The target was ureidoglycolate hydrolase: MPETLTTHPLPSEIVTPAGFEPFGVVLTPMEDGTPFTAEEAVLDVSNGIPRFYLMHLEDKAPEFVRVTRHLETTQTLMAVGDVEWTIAVAAPGIEEPTLDDLRAFRIPPRTAITMRKGTWHAGPFFAEPSMDFVNLELDDTNVTDHHNHRLDDAFGVRVVIDAE

The starting design was an 83-residue minibinder: MDKYELEKEVYAMSPEEILEFAKRILERVEAKDLASGDERKLIRVAIQMAENALEEVYDAAPDDPEIRREARRLIRRLKRELR

In silico complex, binder last:
Amino acid sequence: MPETLTTHPLPSEIVTPAGFEPFGVVLTPMEDGTPFTAEEAVLDVSNGIPRFYLMHLEDKAPEFVRVTRHLETTQTLMAVGDVEWTIAVAAPGIEEPTLDDLRAFRIPPRTAITMRKGTWHAGPFFAEPSMDFVNLELDDTNVTDHHNHRLDDAFGVRVVIDAE
Amino acid sequence: MDKYELEKEVYAMSPEEILEFAKRILERVEAKDLASGDERKLIRVAIQMAENALEEVYDAAPDDPEIRREARRLIRRLKRELR
Repeated sequence: MPETLTTHPLPSEIVTPAGFEPFGVVLTPMEDGTPFTAEEAVLDVSNGIPRFYLMHLEDKAPEFVRVTRHLETTQTLMAVGDVEWTIAVAAPGIEEPTLDDLRAFRIPPRTAITMRKGTWHAGPFFAEPSMDFVNLELDDTNVTDHHNHRLDDAFGVRVVIDAE
Repeated sequence: MDKYELEKEVYAMSPEEILEFAKRILERVEAKDLASGDERKLIRVAIQMAENALEEVYDAAPDDPEIRREARRLIRRLKRELR
């Protein structure tokens, strides 16, 4: 039998644009007609055929043993409905994230995120039995651009995100 | 066969079929199946698919420690080929 994993608690924080900046951008409603600014120019789906779809997830308790990154595309996620969810991330450019590299963010309703190319992540996580998410990536992100790093192998841990 | 057809096949595989798929890929890599540019590209796609599918087999756990051990072994080998 494999050794029992140690539980590693990871505190969460409410997402802010400044706090999320190393990992991506936070999208909240703006007035119609608001002029474009360069801060919005993070989305990049130019390396392939964009895939924009609703992703259905079930039973996503806030725990993980693995993080994933996409190198060829940014990824945009937004929950459908008036519900909060959580995601864990580590900055792009890190080849093998450590536990100290991890951050967890609570994403309020009416909020999307766009993760930079190479941002490590685990999630979405949520308390509901199921949730739907808007997901924008490429046609082959899950086929050829899904790169994994196992924290259970590297550190002997299961990461558990502290819900409030 | 293209990558989308391959994805559909892998999606339908049982854990045991995924293990066999990964083994066949590694045999082709060792045997010289990298003769043409198009074959090399498809094999690299297959390596990535197999590695990702095995990560799911490993995570889904758990009633078969031999399957978990074999998946872990194949994952490490496939990752070496991706570097």

All structures and effects on binding described here were predicted by computation, not measured in a laboratory.

## Trial 1

Editing the binder with Glu7→Asp/Glu56→Ile/Asp59→Ala gave a far poorer predicted binder, so the starting design remained the template, the best design so far. In the template, Glu7 on helix 1 lay against target Val143. On helix 3, Glu56 formed a salt bridge with target Arg66, and Asp59 with both Arg66 and Arg150. The variant could not be placed reliably on the target. Removing two acids that faced arginines is a plausible cause, though no edit was isolated.

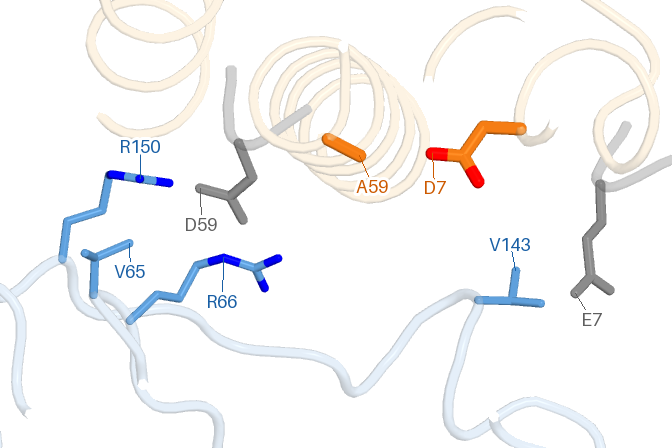
Asp59→Ala and Glu7→Asp laid onto the template's pose near target Arg66, Val143 and Arg150, with old side chains gray, new ones orange and target residues blue. Dashes in these pictures mark polar contacts in a single prediction; a bond that most other predictions lack is treated as absent in the text.

## Trial 2

Glu51→Ile, on helix 3, was predicted to be damaging. The glutamate had hydrogen-bonded to target Asn148, and with isoleucine the binder's position became uncertain. A branched hydrocarbon side chain cannot make that bond and probably suited these polar surroundings poorly.

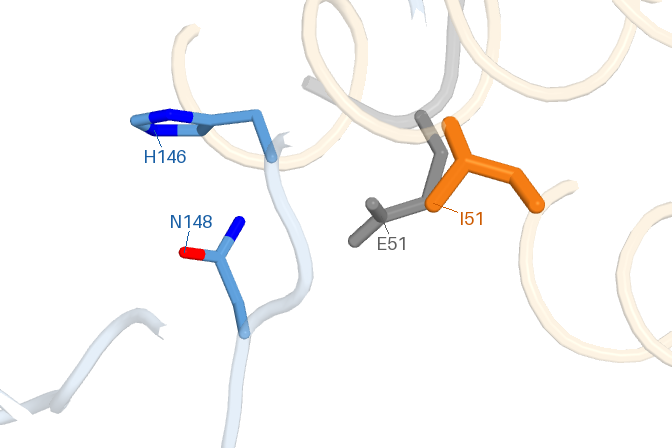
Glu51→Ile beside target His146 and Asn148.

## Trial 3

Tyr4→Phe, on helix 1, produced a better predicted binder and was carried forward. Tyrosine had touched target Asp139 and hydrogen-bonded to it. Phenylalanine gave up the bond but rested against target Asp139, Asp140 and Val143, while binder Lys3 gained contact with Val143. The two side chains differ only by a hydroxyl, so broader packing of the ring seems to have been worth more than the hydrogen bond.

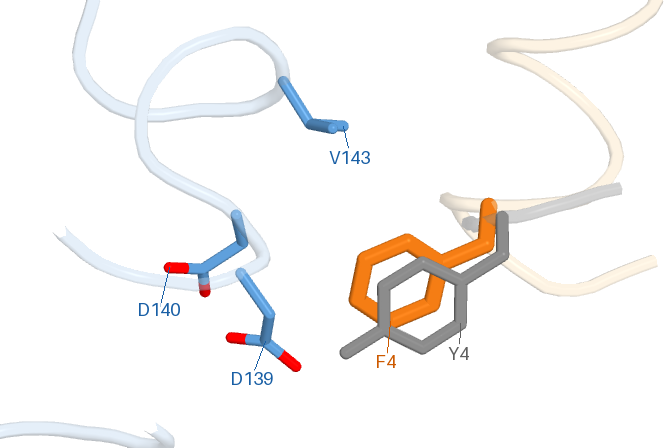
Tyr4→Phe with target Asp139, Asp140 and Val143.

## Trial 4

Glu7→Lys/Glu56→Trp/Arg72→Lys was predicted to be severely damaging. Glu7 had contacted target Val143, Glu56 had paired with target Arg66, and Arg72 on helix 4 had formed a salt bridge with target Asp153. No dependable complex emerged. The charge reversal, the bulky ring in place of an acid and the shorter reach of lysine at 72 could each have contributed.

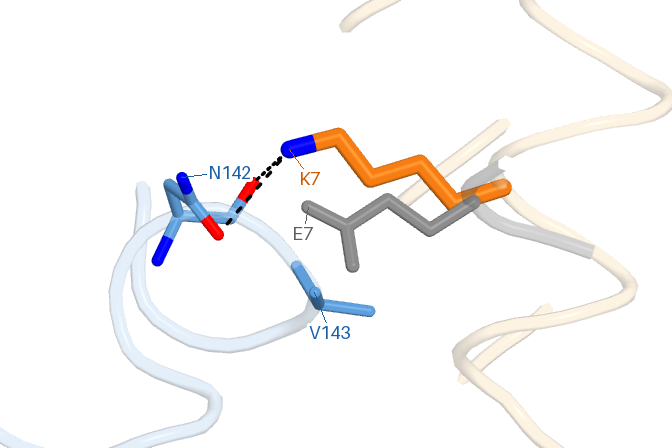
Glu7→Lys near target Asn142 and Val143.

## Trial 5

With Phe4→Gln/Gln48→Met/Tyr58→Phe/Arg83→Glu, the design was a much poorer predicted binder. On helix 3, Gln48 had hydrogen-bonded to the backbone of target Thr144 and Tyr58 had leaned on target Arg150, while the terminal Arg83 only grazed target Glu96. The variant's placement was unresolved. Losing the Phe4 ring and the Gln48 amide may have mattered, since both had made specific contacts with the same stretch of target.

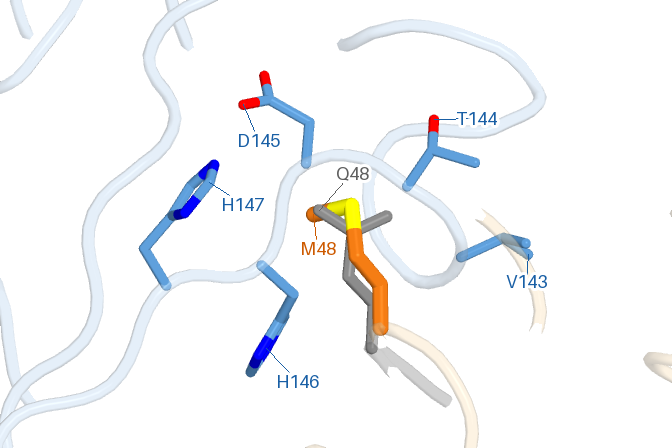
Gln48→Met beside target Val143 through His147.

## Trial 6

The pair Phe4→Leu/Glu55→Lys was predicted to be highly damaging. Glu55, on helix 3, had sat among target Arg66, Asn148 and Arg150, forming a salt bridge with the last. Lysine there would put a positive charge near two arginines, and leucine at 4 lacks a flat aromatic face. Either could explain why no convincing bound arrangement was found.

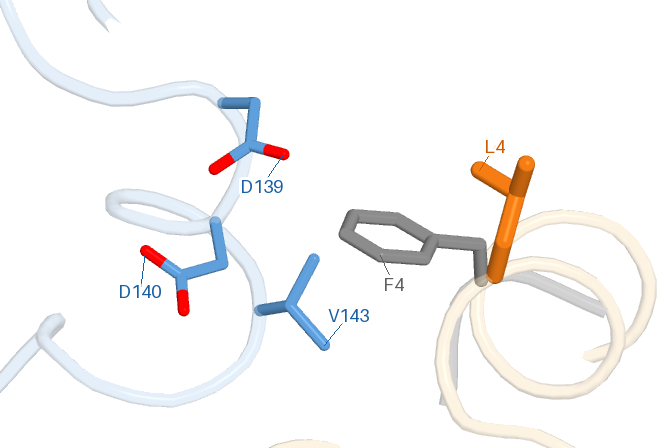
Phe4→Leu laid onto the template's pose, with target Asp139, Asp140 and Val143.

## Trial 7

Pro15→Ser/Glu51→Ile/Asp59→Glu yielded a far poorer predicted binder. Pro15, on helix 2, had no lasting target contact, and the variant's contacts could not be assigned. Ile51 alone had done less harm on the earlier template, which suggests an added cost. Perhaps the longer acid at 59 fitted target Arg66 and Arg150 less well, or serine affected the binder's fold.

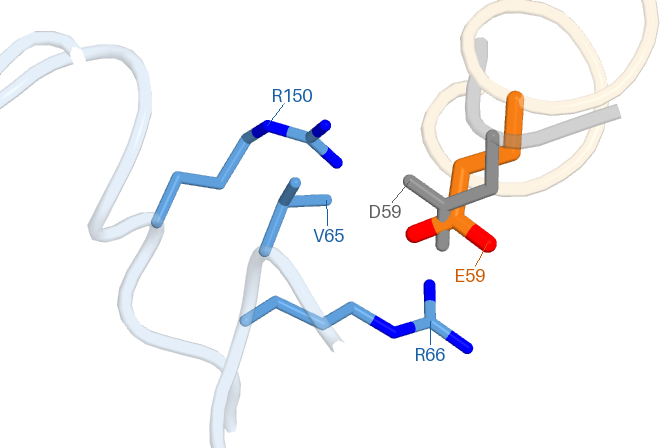
Asp59→Glu with target Val65, Arg66 and Arg150.

## Trial 8

Glu51→Ile/Tyr58→Phe was predicted to be damaging. The edits removed a hydrogen-bond partner of target Asn148 and the hydroxyl of the ring beside target Arg150, leaving the binding geometry in doubt. The outcome resembled that of Ile51 alone, so it said little about Phe58.

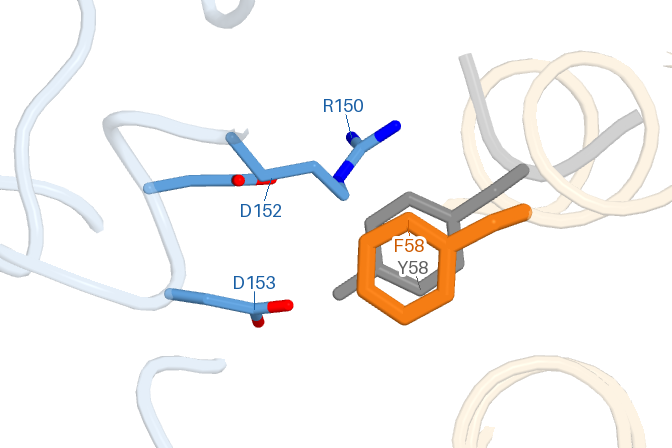
Tyr58→Phe near target Arg150, Asp152 and Asp153.

## Trial 9

The Glu7→Asp/Gln48→Glu variant was a poorer predicted binder. Asp7 kept the contact with target Val143, and binder Arg72 gained a salt bridge to target Glu3. Glu48, however, lost the backbone hydrogen bond to target Thr144 and scarcely reached that residue. Glutamine's amide can donate a hydrogen bond whereas a carboxylate cannot, a possible explanation, although Asp7 may have shared the cost.

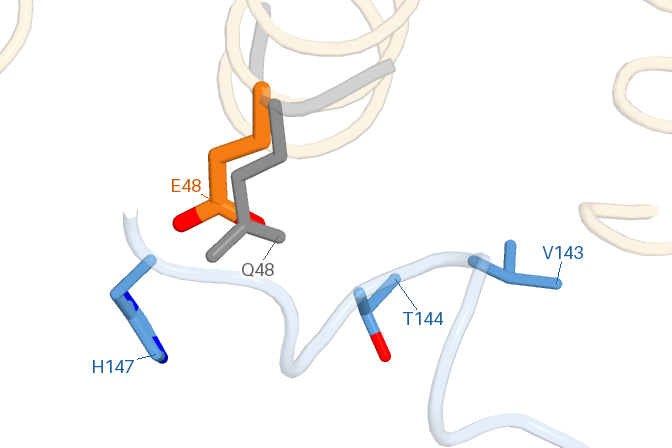
Gln48→Glu with target Val143, Thr144 and His147.

## Trial 10

Glu7→His/Val29→Ala/Tyr58→Arg was predicted to be advantageous, and this variant became the template. His7 still touched target Val143, and position 29 on helix 2 made no persistent target contact in either design. Arg58 stayed against target Arg150 despite their like charges and added a salt bridge to target Asp153. That pairing may have helped offset the loss of hydrogen bonds from binder Glu51 and Lys79 to target Asn148, but the credit belongs to the set of edits.

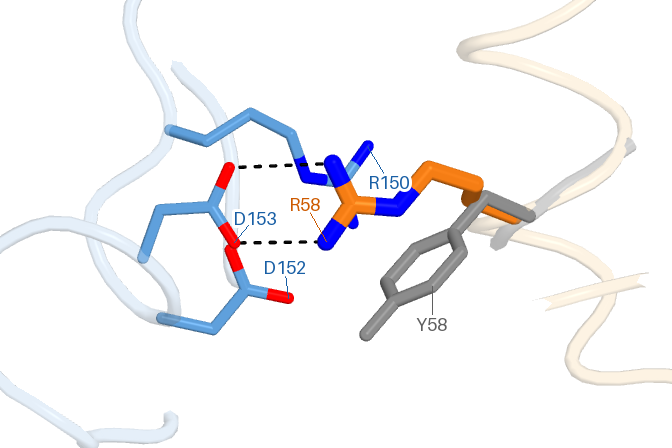
Tyr58→Arg near target Arg150, Asp152 and Asp153.

## Trial 11

Phe4→Val/Asn52→Gln/Arg68→Ile made a much poorer predicted binder. Asn52, on helix 3, had hydrogen-bonded to the backbone of target His146 and to target Asn148, whereas Arg68 on helix 4 only brushed the target's N-terminus. No trustworthy model of the complex resulted. Glutamine's extra methylene may have displaced the amide, and valine was probably too small to stand in for the ring.

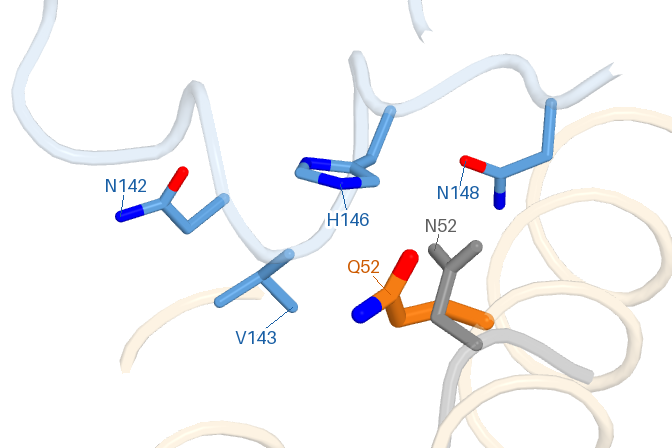
Asn52→Gln among target Asn142, Val143, His146 and Asn148.

## Trial 12

His7→Arg/Arg69→Ile was predicted to be tolerated, with no clear gain, and was not kept. Arg7 touched target Asn142 and Val143 and hydrogen-bonded to the Asn142 backbone. Ile69, on helix 4, lost a faint contact with target Met1, and binder Glu51 and Lys79 regained their bonds to target Asn148. These contacts do not explain why the outcome stayed level.

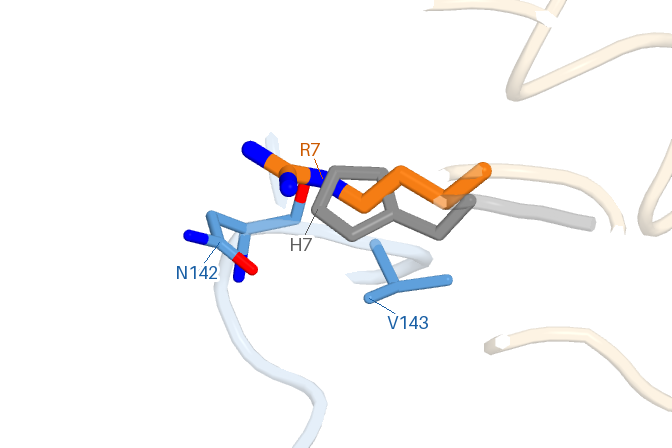
His7→Arg beside target Asn142 and Val143.

## Trial 13

Met49→Ile/Glu55→Asp, both on helix 3, gave a better predicted binder and a new template. Met49 had by now only skimmed target Val143, whereas Ile49 packed against it. Asp55 kept the salt bridge to target Arg150 and added a backbone hydrogen bond with it, plus a hydrogen bond to target Asn148. Elsewhere, binder Asp59 settled against target Arg66 and binder Arg68 paired with target Glu3, while binder Asn52 lost its bond to Asn148. Closer hydrophobic packing, a better fit of the shorter acid, or both could account for the gain.

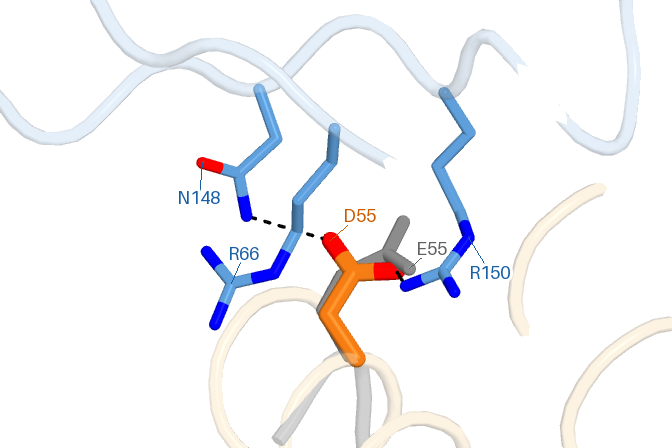
Glu55→Asp with target Arg66, Asn148 and Arg150.

## Trial 14

The helix 4 edit Lys79→Gln was predicted to be roughly neutral, and the template stayed. Lysine had made only glancing contact with target Asn148, and glutamine made no stable contact, so there was apparently little to lose.

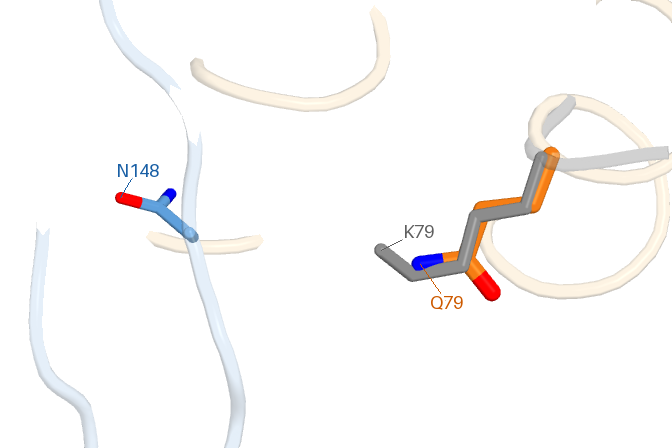
Lys79→Gln near target Asn148.

## Trial 15

Lys8→Ala/Ile18→Val/Arg40→Glu/Asp55→Asn was predicted to be advantageous, and all four edits entered the template. Positions 8, 18 and 40, on helices 1, 2 and 3, had no consistent target contact before or after. Asn55 lay against target Arg66 and Asn148 and hydrogen-bonded to target Arg150, without the former salt bridge. Binder Glu51 and Asn52 recovered their bonds to Asn148, while salt bridges from binder Glu56 to target Arg66 and binder Arg68 to target Glu3 disappeared. A neutral amide may have suited this hydrogen-bond network, although the other edits could have acted through the fold or overall charge.

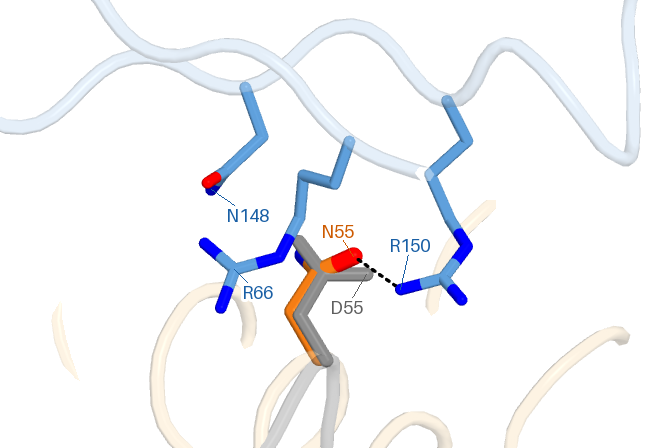
Asp55→Asn with target Arg66, Asn148 and Arg150.

## Trial 16

Glu51→Asp/Asn52→Leu/Asp59→Gly/Arg72→Leu left a far poorer predicted binder. The old side chains had hydrogen-bonded to target His146 and Asn148 or formed salt bridges with target Arg66, Arg150 and Asp153. The variant had no well-defined position on the target, probably because so much polar chemistry went at once. Glycine may also have loosened helix 3.

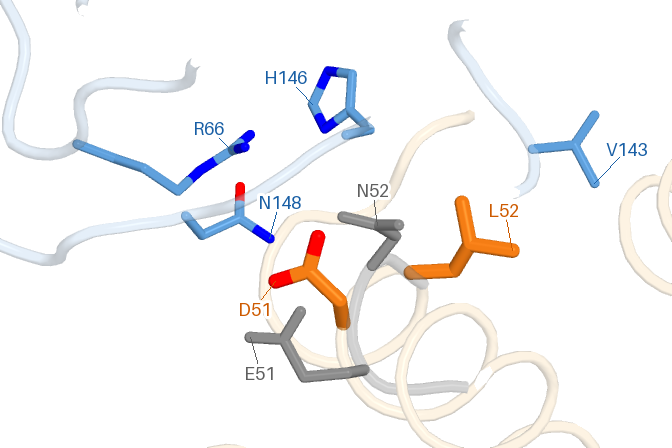
Asn52→Leu and Glu51→Asp laid onto the template's pose, near target Arg66, Val143, His146 and Asn148.

## Trial 17

Phe4→Arg/Glu51→Arg was predicted to be strongly damaging. It replaced the ring lying on target Asp139, Asp140 and Val143 and the acid bonded to target Asn148, and no reliable binding mode remained. Arginine might seem a natural partner for two aspartates, but any such attraction apparently failed to make up for what the two edits disturbed.

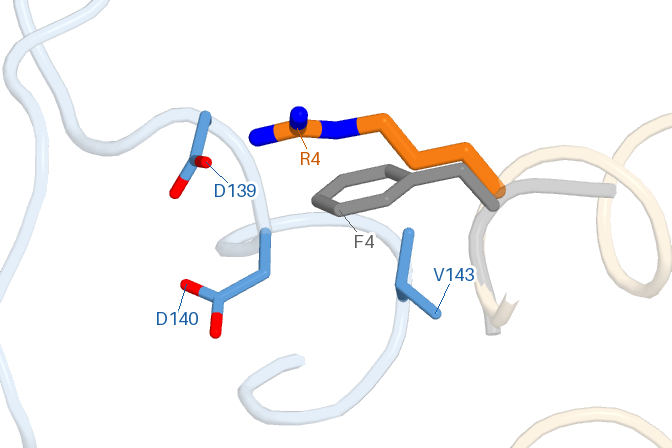
Phe4→Arg laid onto the template's pose, with target Asp139, Asp140 and Val143.

## The final design

The best design came from trial 15 and was a far better predicted binder than the start, with a confidently modelled interface. Relative to the start, it carried Tyr4→Phe/Glu7→His/Lys8→Ala/Ile18→Val/Val29→Ala/Arg40→Glu/Met49→Ile/Glu55→Asn/Tyr58→Arg.

Final sequence: MDKFELHAEVYAMSPEEVLEFAKRILERAEAKDLASGDEEKLIRVAIQIAENALNEVRDAAPDDPEIRREARRLIRRLKRELR

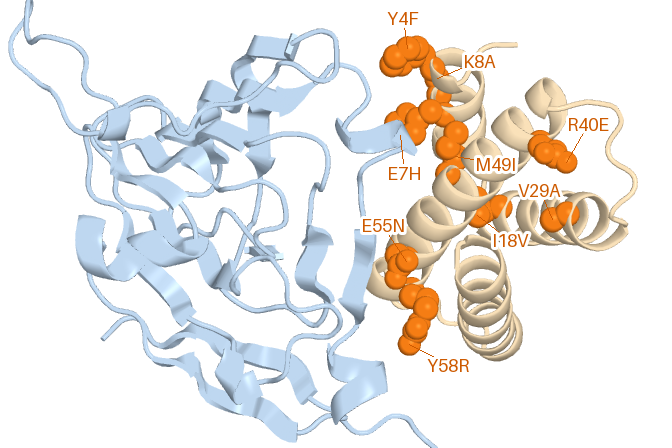
The final complex, with the target pale blue, the binder pale orange and side chains that differ from the start as orange spheres.

## What this target wants

Around target residues 139 to 144, the predictions favored close packing. Phenylalanine at binder position 4 was the only gain traced to a single edit. Binder His7 and Ile49 covered target Val143, binder Lys3 paired with target Asp140, and binder Val45 and Gln48 met target Thr144, the glutamine through a backbone hydrogen bond.

Elsewhere, the predictions favored polar side chains. Binder Glu51, Asn52 and a short residue at 55, asparagine in the best design, hydrogen-bonded along target His146, Asn148 and Arg150. Binder Asp59 paired with target Arg66 and Arg150, binder Arg58 with target Asp152 and Asp153, and binder Arg72 with target Asp153.

The clearest thing to avoid was isoleucine at binder position 51. On the weaker evidence of combined edits, the predictions also disfavored losing the ring at 4, replacing Gln48, Asn52, Asp59 or Arg72, and placing lysine at 55 or a bulky hydrophobic side chain at 56.